An aspartate on a loop of the target, a CASTOR ACT domain-containing protein from Kangiella, lay surrounded by the heavy chain of a designed antibody Fv, which met it with packing, hydrogen bonding and an opposite charge. All structures and changes in binding described here were computed, not measured.

Target sequence: MDKKPHLKLLDAQFDVHRLLSMTDLEDLQGSWFLSSTDEELSLVCEAINRDLLKDTVQKSELGWRAIKVAGPLDFNLTGIIAGISQVLAEAEIPIFVVSTFDTDYVLVKERKLAEALVVLKKAGYVFV

Starting design: VH: QVQLVQSGAEVKKPGASVKVSCKASGYTFIKSSINWVRQAPGQGLEWMGWINIPGGKTDYAQKVQGRVTMTADTSTSTAYMDLRSLRSDDTAVYYCARFSIEDTSPDGYVWGQGTTVTVSS VL: DIVMTQTPLSLSVTPGQPASISCKSSQSLLNEFFSNDLYWYLQKPGQPPQLLIYEGSYRLSGVPDRFSGSGSGTDFTLKISRVEAEDVGIYYCMQDYNDRLTFGQGTKVEIK

The predicted pose of the binder on its target:
């Protein structure tokens, strides 16, 4: 029986953007994640930044909520996202995952959030 | 208020070139991009390409590749579309357009008034 | 290039009656974020196009609620629940899936 991490629903709404350039990043408010590759410049950030970014984005996917993997300390690292993803996939809920040095964030569309919370709680996940 | 104001109508002979200007106001031109779209008489809309102002990167529709150059002058907030080796089937209204997905008001999706280019022998 | 096919190409409507326009794409417009990269424009006589619907179903701010978009993947529909005189013009669907925009042929909507 696998241990399940605690999950935390972040208060902020998030957006996913493909940027035209690196400008305005120093002025971002709240939490954000930047990915730079040969093919794209991708920003995930809180929706409070929409006015700041309106001129510099090429494409956007608006209206996500973030579920952060919180704790506890002693659980198995290799199964965490797979477990969450499987529960949501079985419920046909699309996700977008952001992994950082310390943890993972699972993003779901705002309109799917209530259903996502129900299926995750039914599967035994605890929200803190 | 976001506005795109284009240069006036042009009459050209086959083989000539035309350069259409698009002056932007009401937003931060140097951070954004411009699309160019044309419409032949009685026909639908045809995308020609776009320019990313910050880096000067461009992408052109295959039908006009090799004949079109899109540029920008950041000191005047003006975009340009230069179409060379004109043919009679290049007769159209040419539009510049700005799209900002973050702005869900009409200001986020603004088109210029259009520039009529007539190519006749 | 992604081919966008509209039907009908012309539509004559009695004022106050509904109208429905179909748009089909040659490939799915459902992107990796599970959103449809499909847009609906209205071009009124003598004017540049104006956006009505983004991402297949969301109305731009200020667009009347008599306009609605639906569909997913390859099949999309624009509905006008009660056509008014100001709705006259040519309606275009447009895709932005591959960053090389293409438009449907247009649907001319007239009042009888």
């Amino acid at each position: 029986m696998d241990k399940k991490p605690h999950l935390k629903l972040l208060d902020a709404q998030f957006d996913v953007h493909r940027l035209l350039s690196m400008t305005d990043l120093e002025d971002l408010q709240g939490s954000w994640f930047l990915s730079s590759t040969d093919e794209e410049l991708s920003l995930v950030c809180e929706a409070i930044n929409r006015d700041l970014l309106k001129d510099t984005v090429q494409k956007s996917e608006l209206g996500w909520r973030a579920i952060k993997v919180a704790g506890p300390l002693d659980f198995n690292l290799t199964g965490i996202i797979a477990g969450i993803s499987q529960v949501l996939a079985e419920a046909e809920i699309p996700i977008f995952v952001v992994s950082t040095f310390d943890t993972d964030y699972v993003l779901v569309k705002e309109r799917k959030l209530a259903e996502a919370l129900v299926v995750l709680k039914k599967a035994g996940y605890v929200f803190v | 208020q976001v506005q795109l104001v284009q240069s006036g109508a042009e009459v050209k002979k086959p083989g000539a070139s035309v350069k259409v200007s698009c002056k932007a106001s009401g937003y931060t031109f140097i951070k954004s991009s411009i699309n160019w779209v044309r419409q032949a008489p009685g026909q639908g809309l045809e995308w020609m390409g776009w320019i990313n102002i910050p880096g000067g990167k461009t992408d052109y529709a295959q039908k006009v590749q090799g004949r079109v150059t899109m540029t920008a002058d950041t000191s005047t907030s003006t975009a340009y579309m230069d179409l060379r080796s004109l043919r009679s089937d290049d007769t159209a209204v040419y539009y510049c357009a700005r799209f900002s997905i973050e702005d869900t008001s009409p200001d986020g999706y603004v088109w210029g008034q259009g520039t009529t280019v007539t190519v006749s022998s | 290039d992604i081919v966008m096919t509209q039907t009908p190409l012309s539509l004559s409507v009695t004022p106050g009656q509904p109208a429905s326009i179909s748009c089909k794409s040659s490939q799915s417009l459902l992107n990796e974020f599970f959103s449809n990269d499909l847009y609906w424009y209205l071009q009124k006589p003598g004017q540049p196009p104006q956006l009505l619907i983004y991402e297949g179903s969301y109305r731009l701010s200020g667009v009347p609620d008599r306009f609605s978009g639906s569909g997913s993947g390859t099949d999309f529909t624009l509905k006008i629940s009660r056509v008014e005189a100001e709705d006259v013009g040519i309606y275009y669907c447009m895709q932005d899936y591959n960053d090389r925009l293409t438009f449907g042929q247009g649907t001319k909507v007239e009042i009888k």

Residues are numbered sequentially along each chain. Those marked heavy or light belong to the antibody, and the rest to the target, including that aspartate, Asp55.

The first design changed light asparagine 31 to glutamine in CDR-L1, where the asparagine hydrogen-bonded to Glu61. The modelled interaction got weaker than that of the starting design. The glutamine could not be placed reliably, but its extra methylene may have pushed the amide out of position.

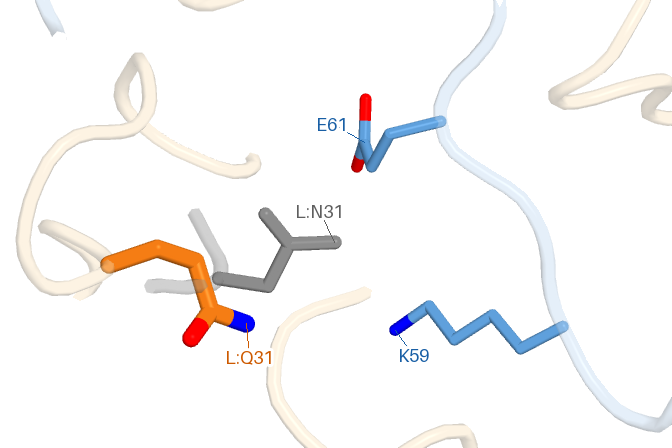
Light asparagine 31 (gray) to glutamine (orange), with target Lys59 and Glu61 in blue. Each close-up shows one of several predicted models, with close polar atoms joined by dashes; the description keeps to bonds found in a majority of the models.

Again from the starting design, a mutation took heavy glycine 55 to glutamine, at a CDR-H2 position with no lasting target contact. The modelled interaction got stronger, and the mutation was kept. The glutamine hydrogen-bonded to the backbone of Leu20, suggesting some value in a side chain long enough to reach this target loop.

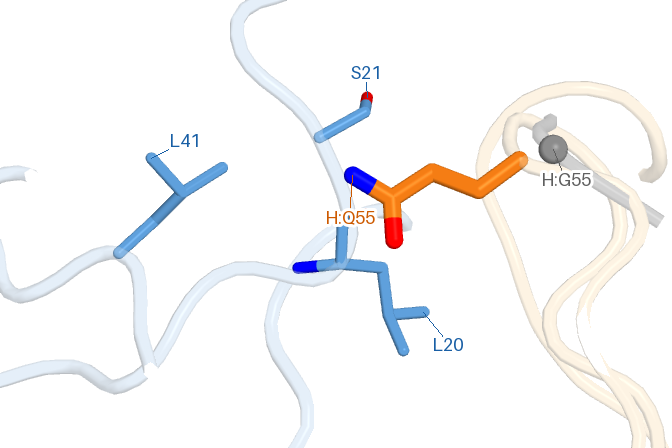
Heavy glycine 55 to glutamine, with target Leu20, Ser21 and Leu41.

Mutating light phenylalanine 33 to lysine replaced a CDR-L1 ring that rested against Val16, Glu61, Trp64 and Phe96. The modelled interaction became much weaker than in the best design so far. The lysine's placement was uncertain, but a flexible, charged side chain probably suited this largely hydrophobic patch poorly.

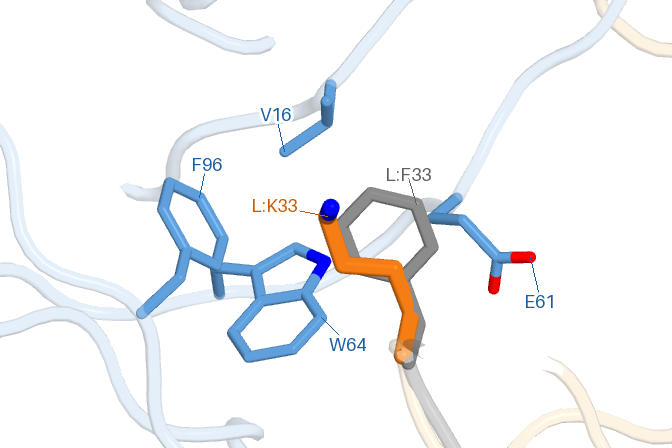
Light phenylalanine 33 to lysine, with target Val16, Glu61, Trp64 and Phe96.

In CDR-H3, the next design changed heavy glutamate 102 to valine. The glutamate hydrogen-bonded to His17 and Ser60 and lay against His17, Lys54 and Val57, close to the like charge of Asp15. The modelled interaction strengthened, making this the best design so far. Valine nestled against Arg50, Lys54 and Val57, although heavy Ser32 lost its bond to the Asp55 backbone. Arginine and lysine have long hydrocarbon stems, so nonpolar packing probably helped, perhaps along with relief of the repulsion.

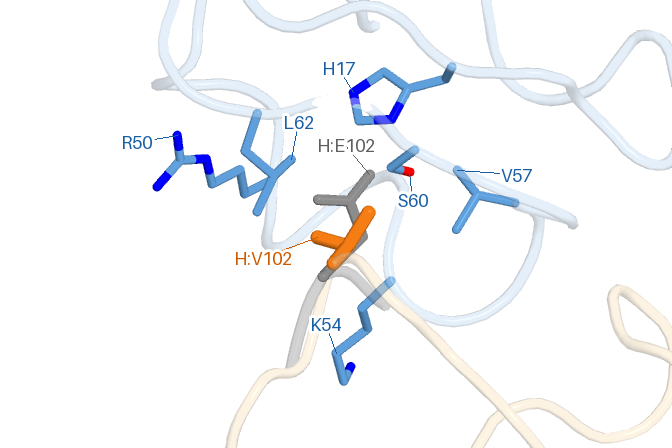
Heavy glutamate 102 to valine, with target His17, Arg50, Lys54, Val57 and Ser60.

Heavy serine 32, in CDR-H1, now only grazed Leu20 and Asp55, and was mutated to arginine. The result was a much weaker modelled interaction. Arginine lay against Asp55 and bonded to the Val57 backbone, but heavy Asn52 lost its hold on Leu20, and heavy Val102 parted from Arg50. The bulky side chain seemed to make its contacts at its neighbours' expense.

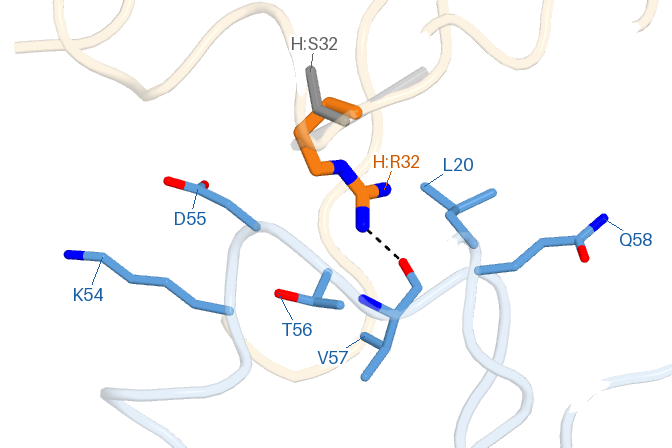
Heavy serine 32 to arginine, with target Leu20, Asp55 and Val57.

Another design changed heavy asparagine 52 to tryptophan in CDR-H2, where the asparagine touched Leu20 and hydrogen-bonded to its backbone. The modelled interaction weakened greatly. No dependable position emerged for the tryptophan, whose large ring plausibly could neither fit the space nor reproduce the amide's bond.

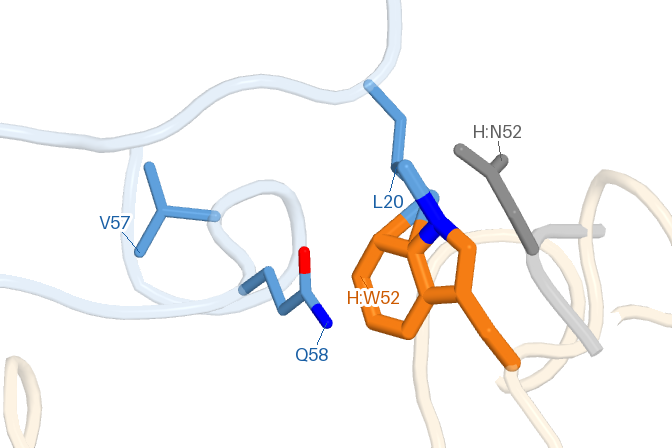
Heavy asparagine 52 to tryptophan, with target Leu20, Val57 and Gln58.

Mutating heavy serine 32 to methionine returned to the small residue at the fringe of Leu20 and Asp55. The modelled interaction got weaker, so serine stayed. Methionine pressed against Asp55, while heavy Tyr27 lost that contact and heavy Ser33 and heavy Trp50 came away from Leu20. As with arginine, crowding was the likely cause.

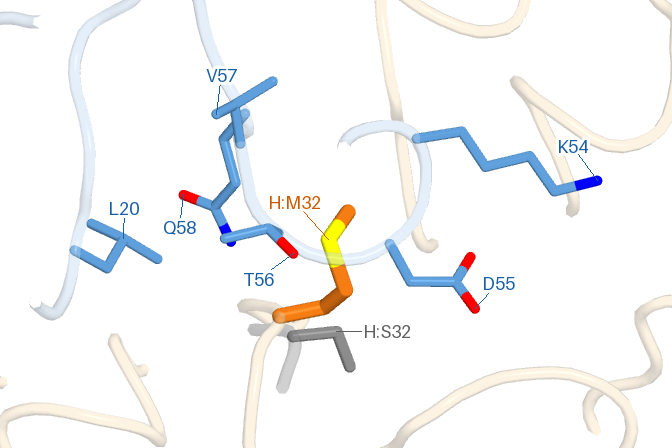
Heavy serine 32 to methionine, with target Leu20, Asp55 and Val57.

Next came heavy isoleucine 101 to tyrosine, at a CDR-H3 position lying against Lys59 and Ser60. The modelled interaction grew stronger, and the tyrosine was carried forward. It reached Gln58 as well as the earlier partners, although heavy Gln55 lost its bond to the Leu20 backbone. A broad ring probably covered this target strand better than a branched side chain.

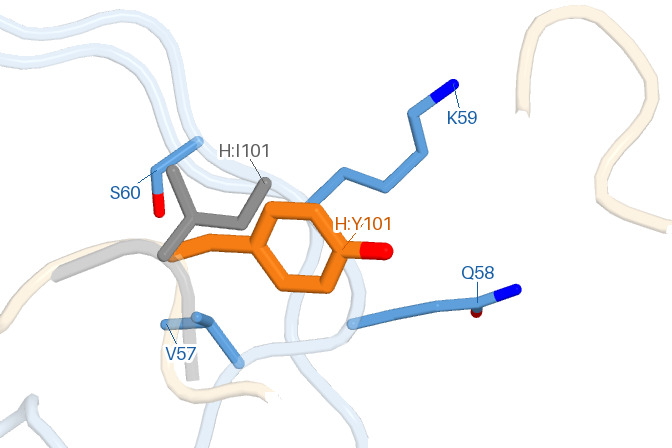
Heavy isoleucine 101 to tyrosine, with target Gln58, Lys59 and Ser60.

At the base of CDR-H3, changing heavy arginine 98 to histidine replaced a residue that formed a salt bridge with Asp55. The modelled interaction was about the same, and arginine was retained. Histidine touched Asp55 and hydrogen-bonded to it, which may have offset the loss of the bridge and of some contact between heavy Thr28 and Asp55.

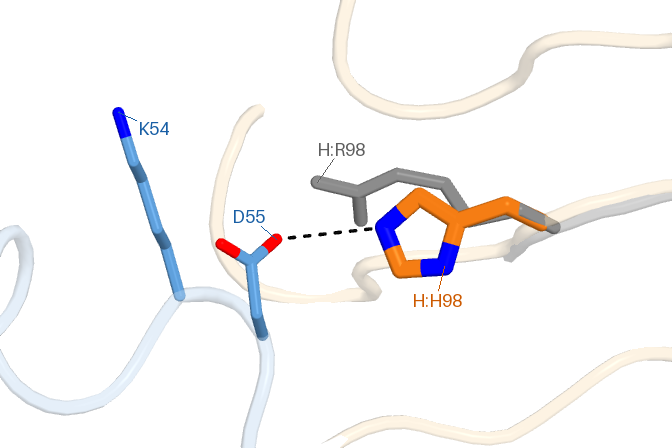
Heavy arginine 98 to histidine, with target Lys54 and Asp55.

Heavy glutamine 55, by now only brushing Leu20 and Ser21, was then mutated to lysine. This made little difference to the modelled interaction, and glutamine stayed. Lysine leaned on Ser21, suggesting that either long, polar side chain could serve at this edge.

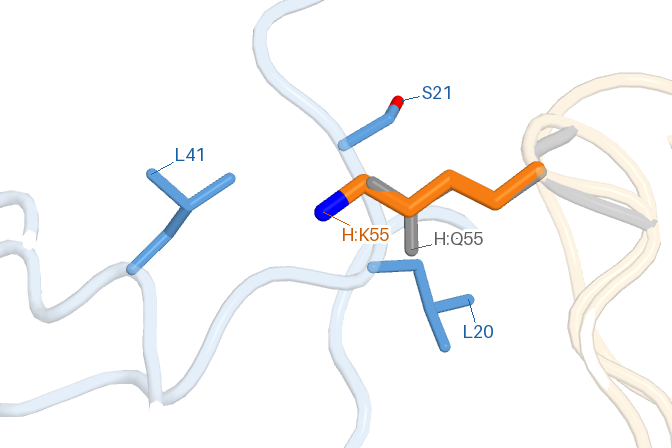
Heavy glutamine 55 to lysine, with target Leu20, Ser21 and Leu41.

In CDR-L1, mutating light phenylalanine 34 to glycine removed a ring that sat against Pro94. A stronger modelled interaction made this the best design so far. The glycine backbone hydrogen-bonded to Arg111, while light Phe33 lost contact with Val16 and light Asp99 lost its salt bridge to Lys59. Glycine's small size and flexibility may have let the loop turn its backbone toward the arginine.

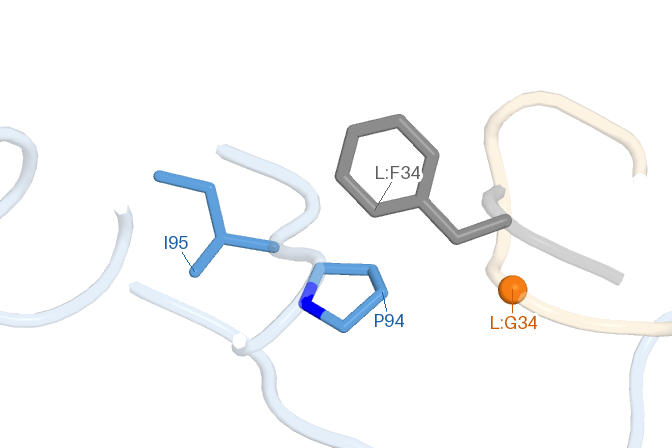
Light phenylalanine 34 to glycine, with target Pro94 and Ile95.

The following design changed heavy valine 102 to asparagine, where valine packed among Arg50, Lys54 and Val57. The modelled interaction got far weaker. Asparagine touched His17 and Val57 and bonded to the Arg50 backbone, but no longer packed against Arg50 or Lys54, and contacts elsewhere were both gained and lost. With both glutamate and a neutral amide trailing valine, the position appeared to prefer a nonpolar group over a merely uncharged one.

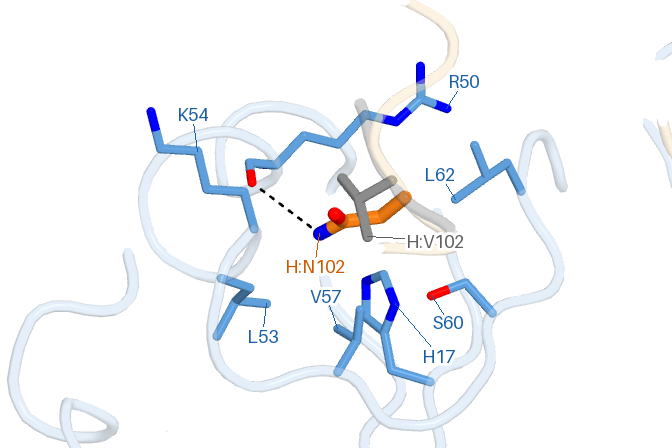
Heavy valine 102 to asparagine, with target His17, Arg50, Lys54 and Val57.

Changing heavy tyrosine 101 to phenylalanine took the hydroxyl from a ring then resting on Gln58 and Lys59. The modelled interaction held about steady, and tyrosine remained. Phenylalanine kept the same partners, implying that the ring mattered more than its hydroxyl.

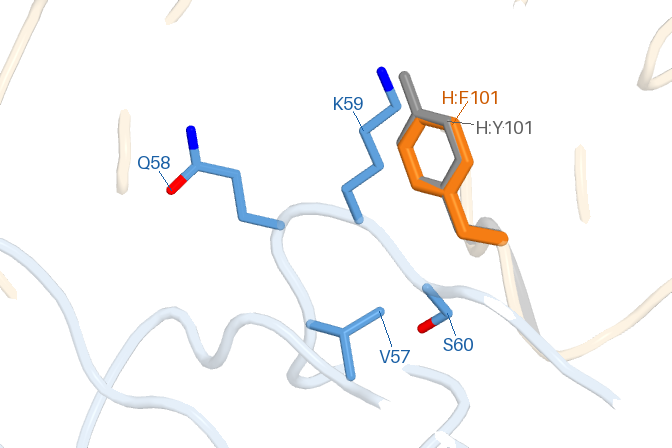
Heavy tyrosine 101 to phenylalanine, with target Gln58 and Lys59.

In CDR-L3, light tyrosine 97, which merely skimmed Lys59, was mutated to tryptophan. The modelled interaction hardly changed, and the mutation was set aside. Tryptophan stayed just as peripheral. Light Asp96 and light Asp99 gained salt bridges to Lys59, and the contacts did not explain why these brought no benefit.

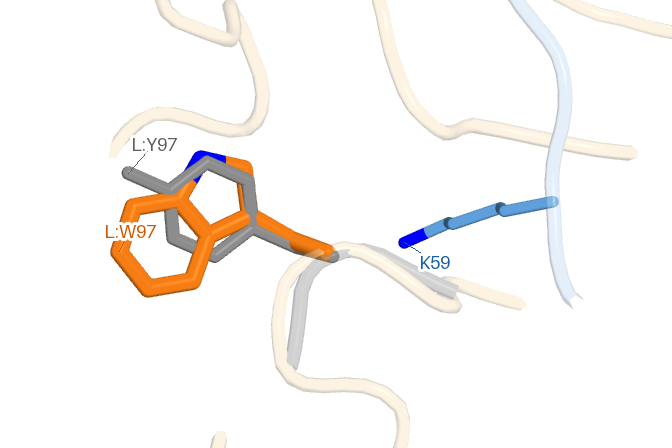
Light tyrosine 97 to tryptophan, with target Lys59.

Mutating heavy tyrosine 27 to phenylalanine altered a CDR-H1 ring lying against Asp55. With the modelled interaction essentially unchanged, tyrosine was kept. Phenylalanine made only glancing contact with Asp55, but heavy Ser32 regained its bond to that residue's backbone and heavy Pro54 met Leu20, possibly in compensation.

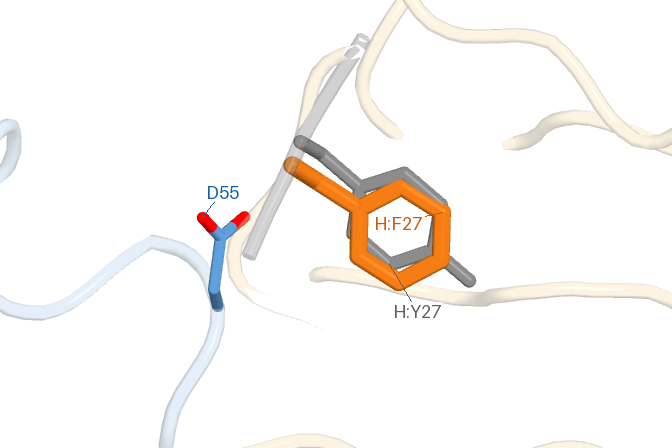
Heavy tyrosine 27 to phenylalanine, with target Asp55.

A CDR-L2 design changed light tyrosine 58 to aspartate, where the tyrosine scarcely reached Arg111. The modelled interaction stayed much as it was, and the mutation was not adopted. Aspartate made no persistent target contact, probably being too short to pair with the arginine.

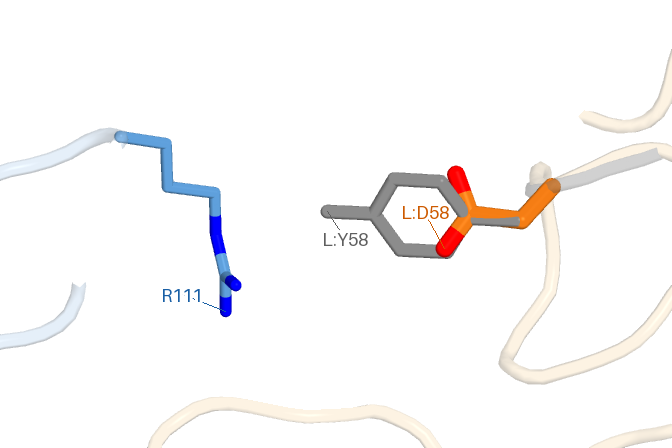
Light tyrosine 58 to aspartate, with target Arg111.

Changing heavy tyrosine 27 to histidine revisited the ring against Asp55. The modelled interaction was of similar strength, and tyrosine again stayed. Histidine also lay against Asp55, and although light Ser35 lost a hydrogen bond to Lys109, the position seemed tolerant of different rings.

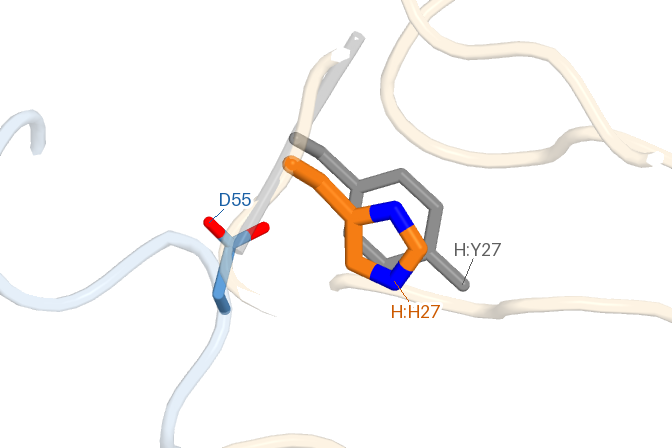
Heavy tyrosine 27 to histidine, with target Asp55.

The best design overall combined heavy glycine 55 to glutamine, heavy isoleucine 101 to tyrosine, heavy glutamate 102 to valine and light phenylalanine 34 to glycine. Its modelled interaction was far stronger than that of the starting design, and its interface was predicted with confidence.

Final design: VH: QVQLVQSGAEVKKPGASVKVSCKASGYTFIKSSINWVRQAPGQGLEWMGWINIPQGKTDYAQKVQGRVTMTADTSTSTAYMDLRSLRSDDTAVYYCARFSYVDTSPDGYVWGQGTTVTVSS VL: DIVMTQTPLSLSVTPGQPASISCKSSQSLLNEFGSNDLYWYLQKPGQPPQLLIYEGSYRLSGVPDRFSGSGSGTDFTLKISRVEAEDVGIYYCMQDYNDRLTFGQGTKVEIK

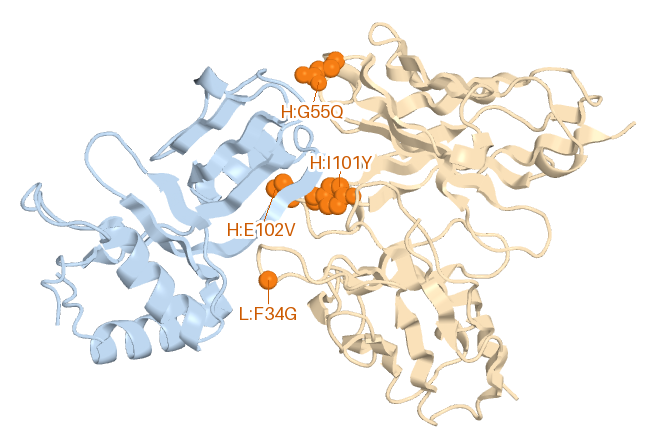
The final complex, with the target pale blue, the antibody pale orange and the side chains that differ from the start as orange spheres.

Against this target, the predictions favored nonpolar packing from CDR-H3: an aromatic ring at heavy 101 over Gln58 and Lys59, and a compact hydrophobic residue at heavy 102 among Arg50, Lys54 and Val57. In CDR-L1 they favored light Phe33 against Trp64 and Phe96, with light Gly34 offering its backbone to Arg111. Short amides suited light 31, facing Glu61, and heavy 52, facing the Leu20 backbone. There was more latitude around Asp55, where heavy 98 accepted arginine or histidine and heavy 27 accepted several rings, and at heavy 55, where glutamine and lysine served alike. The predictions argued against enlarging heavy Ser32, heavy Asn52 or light Asn31, putting lysine at light 33, or placing a polar side chain at heavy 102, even one that formed hydrogen bonds.